# Side-chain replacements in a minibinder against Shewanella gluconokinase

Target, gluconokinase from Shewanella: MNTSSTLPQLIIVMGVSGCGKSTLAQRLSNVLAAQFIEADDFHSAAAKASMEQGIALTDEQRQPWIGRLLHQVSNLTEQQTAVLAFSGLKRAHRDCFRALGYRTLFIWLAVDEMEVLQRLSNRKDHFFPASLLKSQLSALEQPTDEPDVLILCQNENIEEQIVRLLKVFSIKAIRGC

Starting minibinder: SLSPEEEYEARIESRLAKAQDIIEKYAERNGMTEEEAREEVRELAVKIMADELEALKEKRRRQ

Modelled complex:
């Protein structure tokens, strides 16, 4: 009854574009021997082209994308773990994954807007315009008071983030905050 | 064929191998030797995978 020692089955690294979620999710999945899923791989080519031009997707455009992601993670066994890089900006979208019934943890890479803008402006490939970042920040329903969300500081190096996450996972029970 | 204990140890070593670059950079940034950082990460892996050994023993008993 009081024994809880299992790793989450579904770990969702969430945040705005440019916050580092794909890198963290990929590295964490490798260390955990877990499946890595990149949500952006499941957008249509048309949707990707729109976002590259700074055009935010509508909710109607997001629905088939979320459906494909839900299908991709629908077959986890008790012993399997998947790490998903997924923006997760709306609570309703986070709730879709919660409804799958897995032991789920969201990791929110909370970022300062100015720091993300600086990172994006310093990249050689300037395909993500500031207008799209602003749209994402405006759409973000911050997951305060959601007990399955762990907040990470963006200013840690990824190696520090990974070791800290391993320390969190090494506790026998996943804490509800 | 490996015993449950041997299979468990192999799984821990596989995780550490996948984490090698993390171990190296973590050690560098924290003023540790690689051996010290590796042992810290190994202890975390053992705790995270604690139930895996018992699951391997249970699977063996069913045979």

All structures and binding changes here are computed predictions, and none is confirmed by measurement.

## Trial 1: D to P at position 51

How does this replacement affect complex formation, compared with the starting design?

Result: Complex formation is predicted to be strongly disfavoured.

In the binder's second helix, D51 grazes target S5, while proline makes no lasting contact. Binder K47 gains contact with target I174. Proline can disrupt a helix, but these small contact changes do not explain the loss.

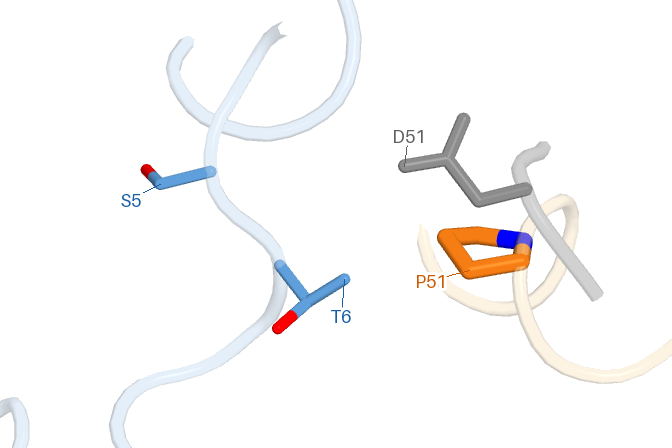
D to P at position 51, with the old side chain gray, the new one orange and target S5 and T6 blue. In every panel, a dashed line is a polar contact in that particular model; the text follows the consensus of the predictions, so the two can differ.

## Trial 2: E to M at position 40

Does this variant bind more strongly than the running best, still the starting design?

Result: No, it is predicted to be much weaker.

E40, in the second helix, forms a salt bridge with target K167. Uncharged methionine cannot do so, which may contribute, but the variant's placement is too uncertain to tell.

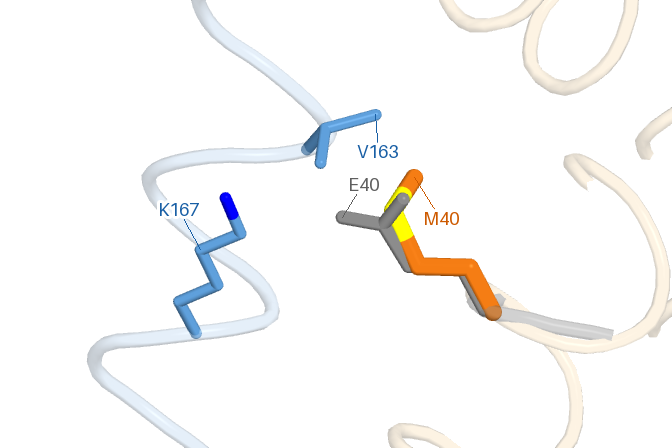
E to M at position 40, overlaid on the earlier pose beside target V163 and K167.

## Trial 3: S to A at position 14

What's the verdict on this replacement?

Result: Unfavourable, with far weaker predicted binding.

S14, in the first helix, has no consistent contact with the target, yet the alanine variant cannot be placed reliably. The contacts offer no explanation.

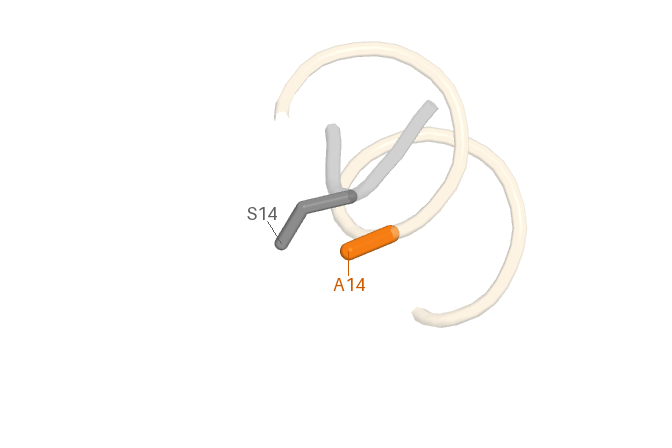
S to A at position 14, overlaid on the earlier pose, with no target residue close enough to draw.

## Trial 4: N to K at position 30

Should this variant be considered a downgrade from the running best?

Result: No, it is predicted to be essentially a lateral move.

Binder N30, in the first helix, hydrogen-bonds to target E160, and lysine makes a salt bridge there instead. Binder R29 switches its salt bridge from target E159 to E160, and binder K47 gains target I174. Either polar side chain appears to suit this acidic spot.

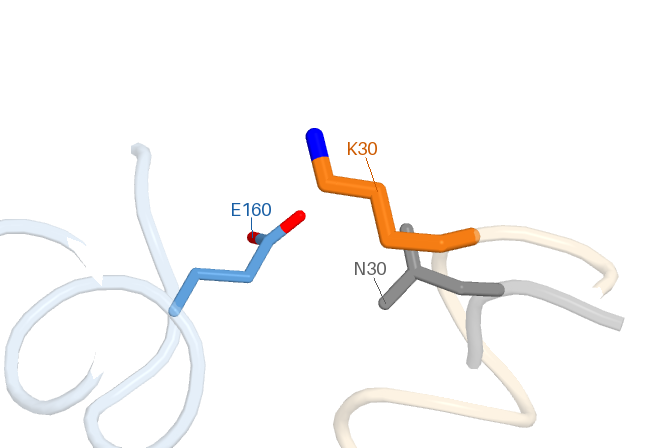
N to K at position 30, beside target E160.

## Trial 5: R to E at position 15

Is this variant an improvement over the running best?

Result: No, it is predicted to be a large step backward.

R15, in the first helix, lies against target L32 and A33. With glutamate, no dependable binding arrangement emerges. A shorter, oppositely charged side chain may cover these nonpolar residues less well.

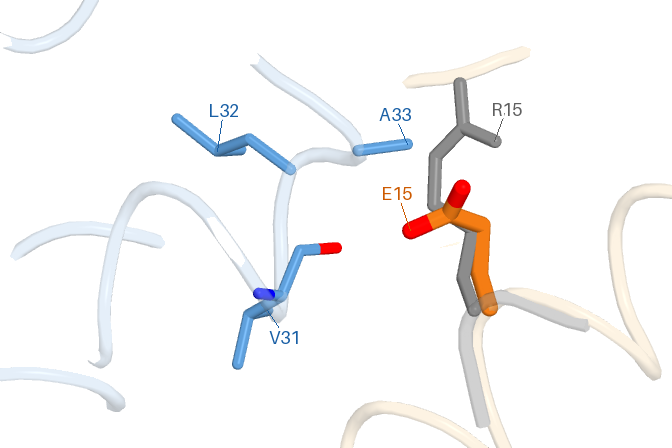
R to E at position 15, overlaid on the earlier pose beside target V31, L32 and A33.

## Trial 6: R to M at position 29

What does this replacement do to complex formation?

Result: Complex formation is predicted to be disfavoured.

R29, in the first helix, rests against target N157 and forms a salt bridge with target E159. Methionine meets target E160 and V163 instead, and the binder shifts. Binder R15 gains contacts with target S29 and N30, but binder Y26, L44 and K47 lose target E160, K167 and S170, respectively. Binder D21 also approaches the like-charged target E159. Arginine's charge probably helps position the helix.

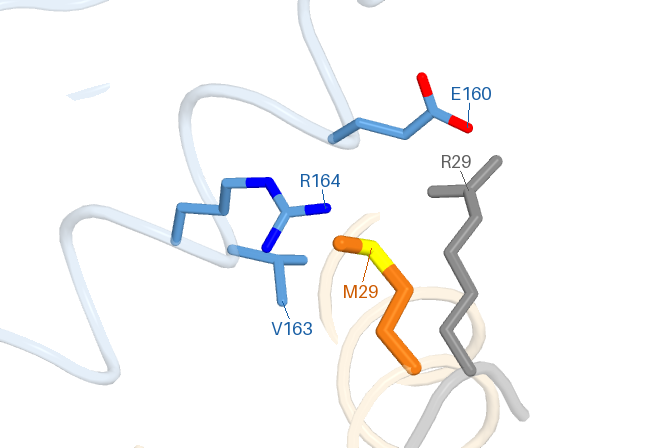
R to M at position 29, with the old binder overlaid on the new pose near target E160, V163 and R164.

## Trial 7: Y to A at position 26

Is this variant a stronger binder than the running best?

Result: No, its predicted binding is far weaker.

Y26, in the first helix, covers target E160 and V163. Alanine removes the ring, and the variant has no trustworthy placement. The lost surface contact is a likely cause.

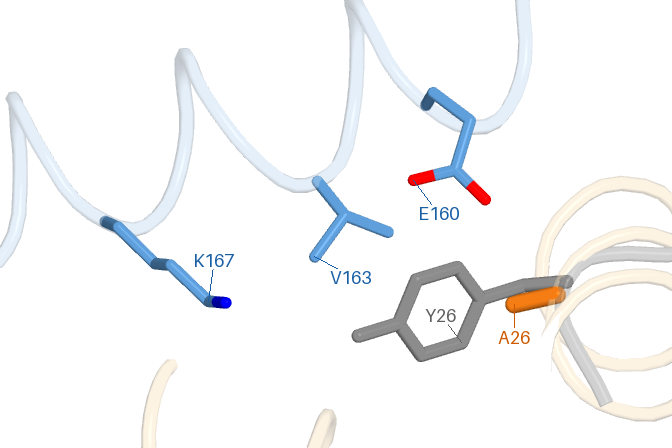
Y to A at position 26, overlaid on the earlier pose beside target E160, V163 and K167.

## Trial 8: I to L at position 22

What's the verdict here?

Result: Unfavourable, with weaker predicted binding.

I22, in the first helix, nestles against target R27, E159 and I162. Leucine keeps E159 and I162 but loses R27. The binder shifts, bringing its R15, K18 and Y26 into new contacts with target V31, N30 and E159, respectively. These side chains are equal in size but branch differently, so shape seems to matter.

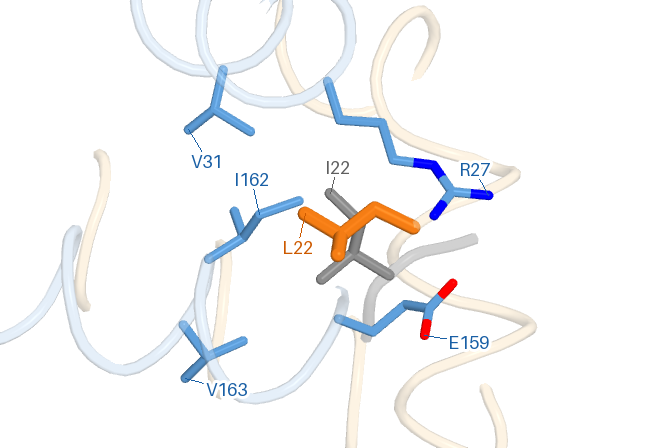
I to L at position 22, among target R27, V31, E159, I162 and V163.

## Trial 9: Y to W at position 26

Should this variant count as a downgrade from the running best?

Result: Yes, a predicted downgrade.

Tyrosine lies against target E160 and V163. With tryptophan the binder docks differently, and W26 contacts target Y102 and R103, hydrogen-bonding to the Y102 backbone. Together with the alanine result, this suggests that the original site suits a ring of tyrosine's size.

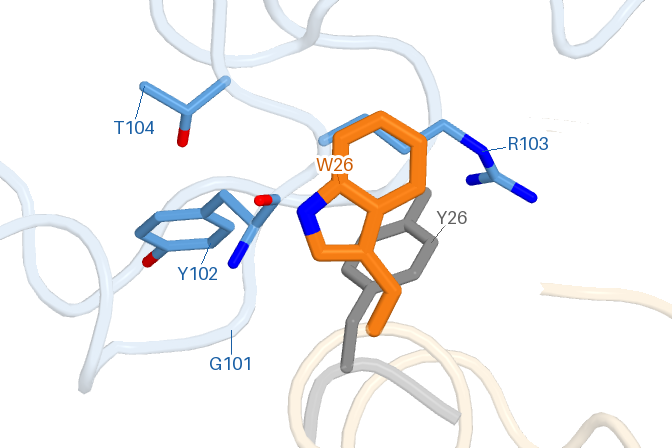
Y to W at position 26, with the old binder overlaid on the new pose near target G101, Y102, R103 and T104.

## Trial 10: D to T at position 51

Does this variant improve on the running best?

Result: No, the prediction is a large step backward.

Like proline, threonine gives up the light contact with target S5, while binder K47 gains target I174. Both replacements remove a negative charge and suit helices poorly, but the contacts leave the cause open.

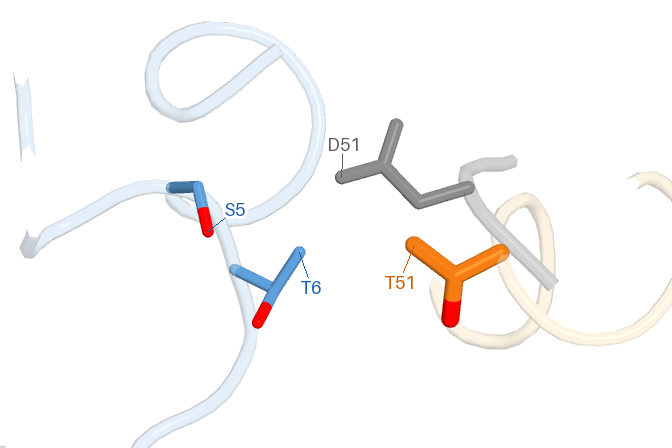
D to T at position 51, near target S5 and T6.

## Trial 11: R to Y at position 29

How does complex formation respond to this replacement?

Result: It is predicted to be strongly disfavoured.

Arginine contacts target N157 and pairs with target E159, whereas the tyrosine variant cannot be positioned with confidence. Both uncharged replacements fare worse, supporting the inference that this acidic patch prefers a positive partner.

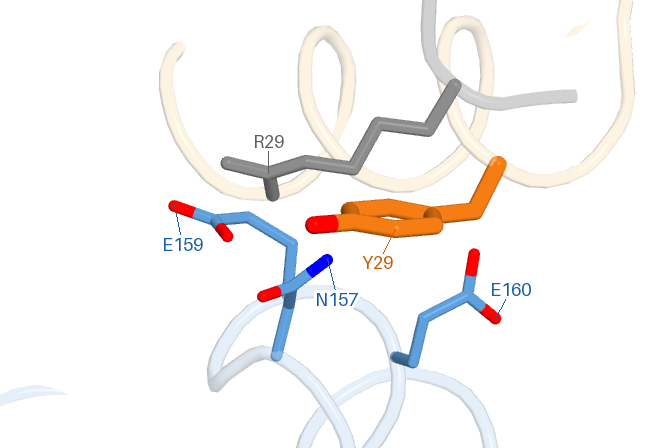
R to Y at position 29, overlaid on the earlier pose beside target N157, E159 and E160.

## Trial 12: K to A at position 18

Does this variant bind more strongly than the running best?

Result: Yes, it is predicted to be stronger, and it becomes the running best.

K18, in the first helix, leans on target N30 without a charged partner. Alanine only brushes target N30 and V31. Added contact does not explain the gain, but a small, helix-favouring residue may fit more easily than a long, flexible one.

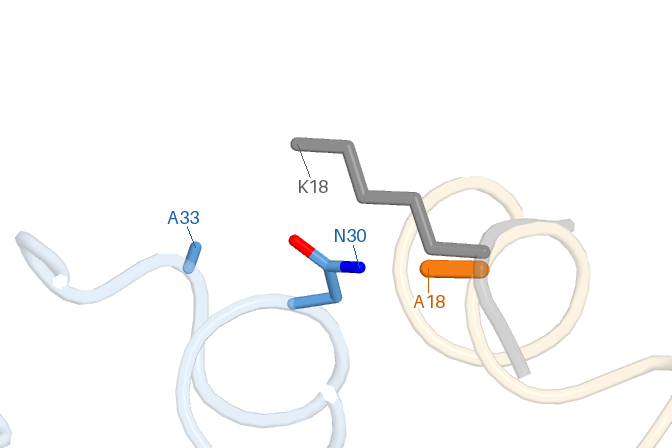
K to A at position 18, near target N30 and A33.

## Trial 13: L to Y at position 44

What's the verdict on adding this replacement to the A18 design?

Result: Favourable, as predicted binding improves. The running best now carries A18 and Y44.

L44, in the second helix, contacts target L166 and K167. Tyrosine keeps both and also reaches target S170, plausibly because its ring covers more of the target helix. Binder E40 loses its salt bridge with target K167, so that pairing appears dispensable in this design.

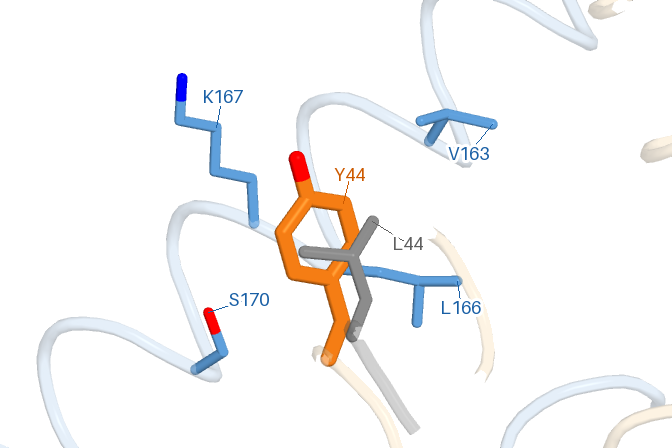
L to Y at position 44, beside target V163, L166, K167 and S170.

## Trial 14: D to P at position 51

Should this variant be considered a downgrade from the new running best?

Result: No, essentially a lateral move in the prediction.

D51 now hydrogen-bonds to the backbone of target S5, while proline merely skims target S4. The same replacement was very costly in the starting design. Perhaps A18 and Y44 make the interface more tolerant, though neither is tested separately with proline. D51 stays.

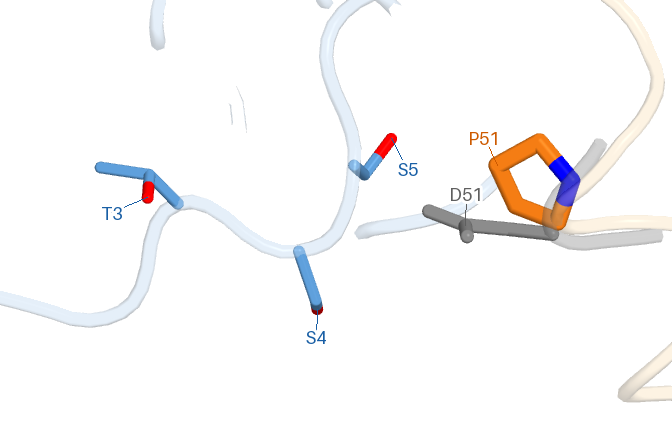
D to P at position 51, near target T3, S4 and S5.

## Trial 15: E to V at position 34

Is this variant an improvement over the running best?

Result: No, it is predicted to be on par.

Neither glutamate nor valine at this second-helix position makes persistent contact with the target, which fits the neutral outcome. E34 stays.

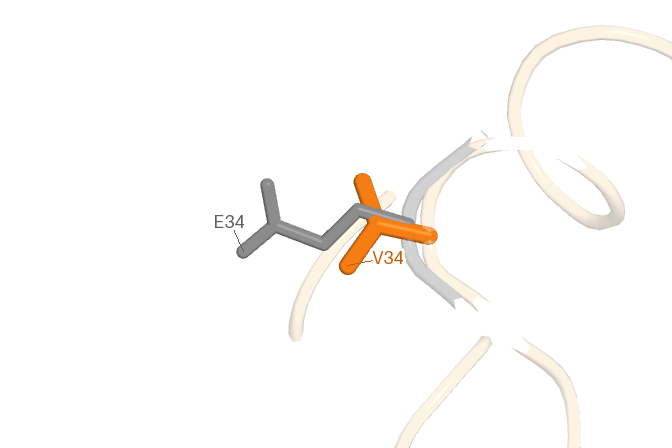
E to V at position 34, with no target residue close enough to draw.

## Trial 16: N to K at position 30

What does this replacement do to complex formation in the running best?

Result: It is predicted to leave complex formation about the same.

Again a salt bridge replaces the hydrogen bond to target E160. Binder Y44 gains target V163, but binder A18 loses target N30, and binder R15 loses a hydrogen bond to the target L32 backbone. These changes may offset one another. Binder N30 stays.

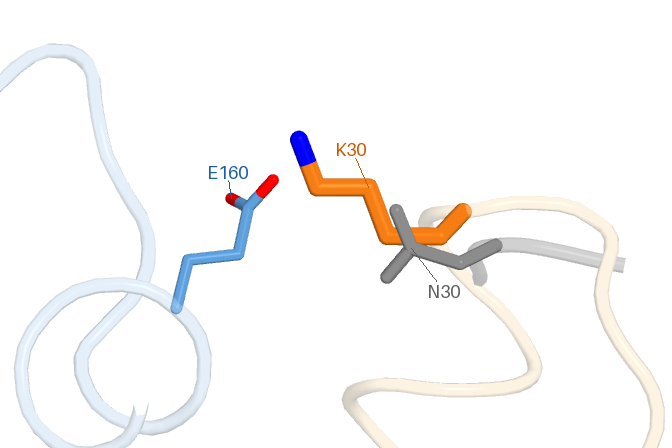
N to K at position 30, next to target E160.

## Trial 17: A to K at position 19

Is this variant a stronger binder than the running best?

Result: No, it is predicted to be much weaker.

A19, in the first helix, sits against target V31. The lysine variant has no reliable placement, possibly because a long, charged side chain crowds this nonpolar contact.

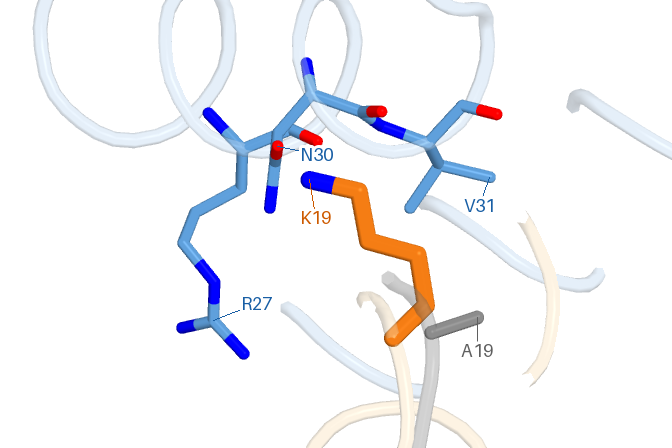
A to K at position 19, overlaid on the earlier pose beside target R27, N30 and V31.

## The final design

The overall best carries K to A at position 18 and L to Y at position 44. It has a confidently modelled interface and is predicted to bind far better than the start.

Final sequence: SLSPEEEYEARIESRLAAAQDIIEKYAERNGMTEEEAREEVREYAVKIMADELEALKEKRRRQ

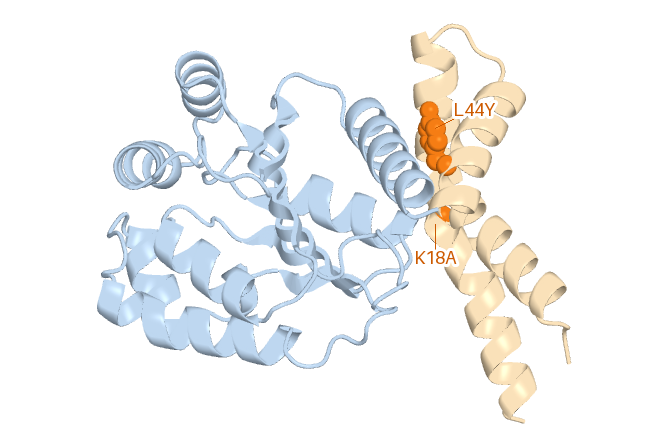
The final complex, with the target pale blue, the binder pale orange and the changed side chains as orange spheres.

## What this target wants

On the binder's first helix, the predictions favour R15 against target L32 and A33, and small residues at 18 and 19 against target N30 and V31. They prefer isoleucine at 22 against target R27, E159 and I162, and tyrosine at 26 over target E160 and V163. Positive R29 suits target E159, while asparagine or lysine at 30 suits target E160. Binder D21 and K25 form salt bridges with target R27 and E159, respectively, but are not varied.

On the second helix, they favour tyrosine at 44 across target L166, K167 and S170. Binder K47 and I48, also untested, extend this surface to target I174 and F169.

The predictions argue against glutamate at 15, lysine at 19, leucine at 22, alanine or tryptophan at 26, and methionine or tyrosine at 29. They also favour keeping binder S14, E40 and D51, whose replacement is costly in the starting design, although position 51 tolerates proline once A18 and Y44 are present.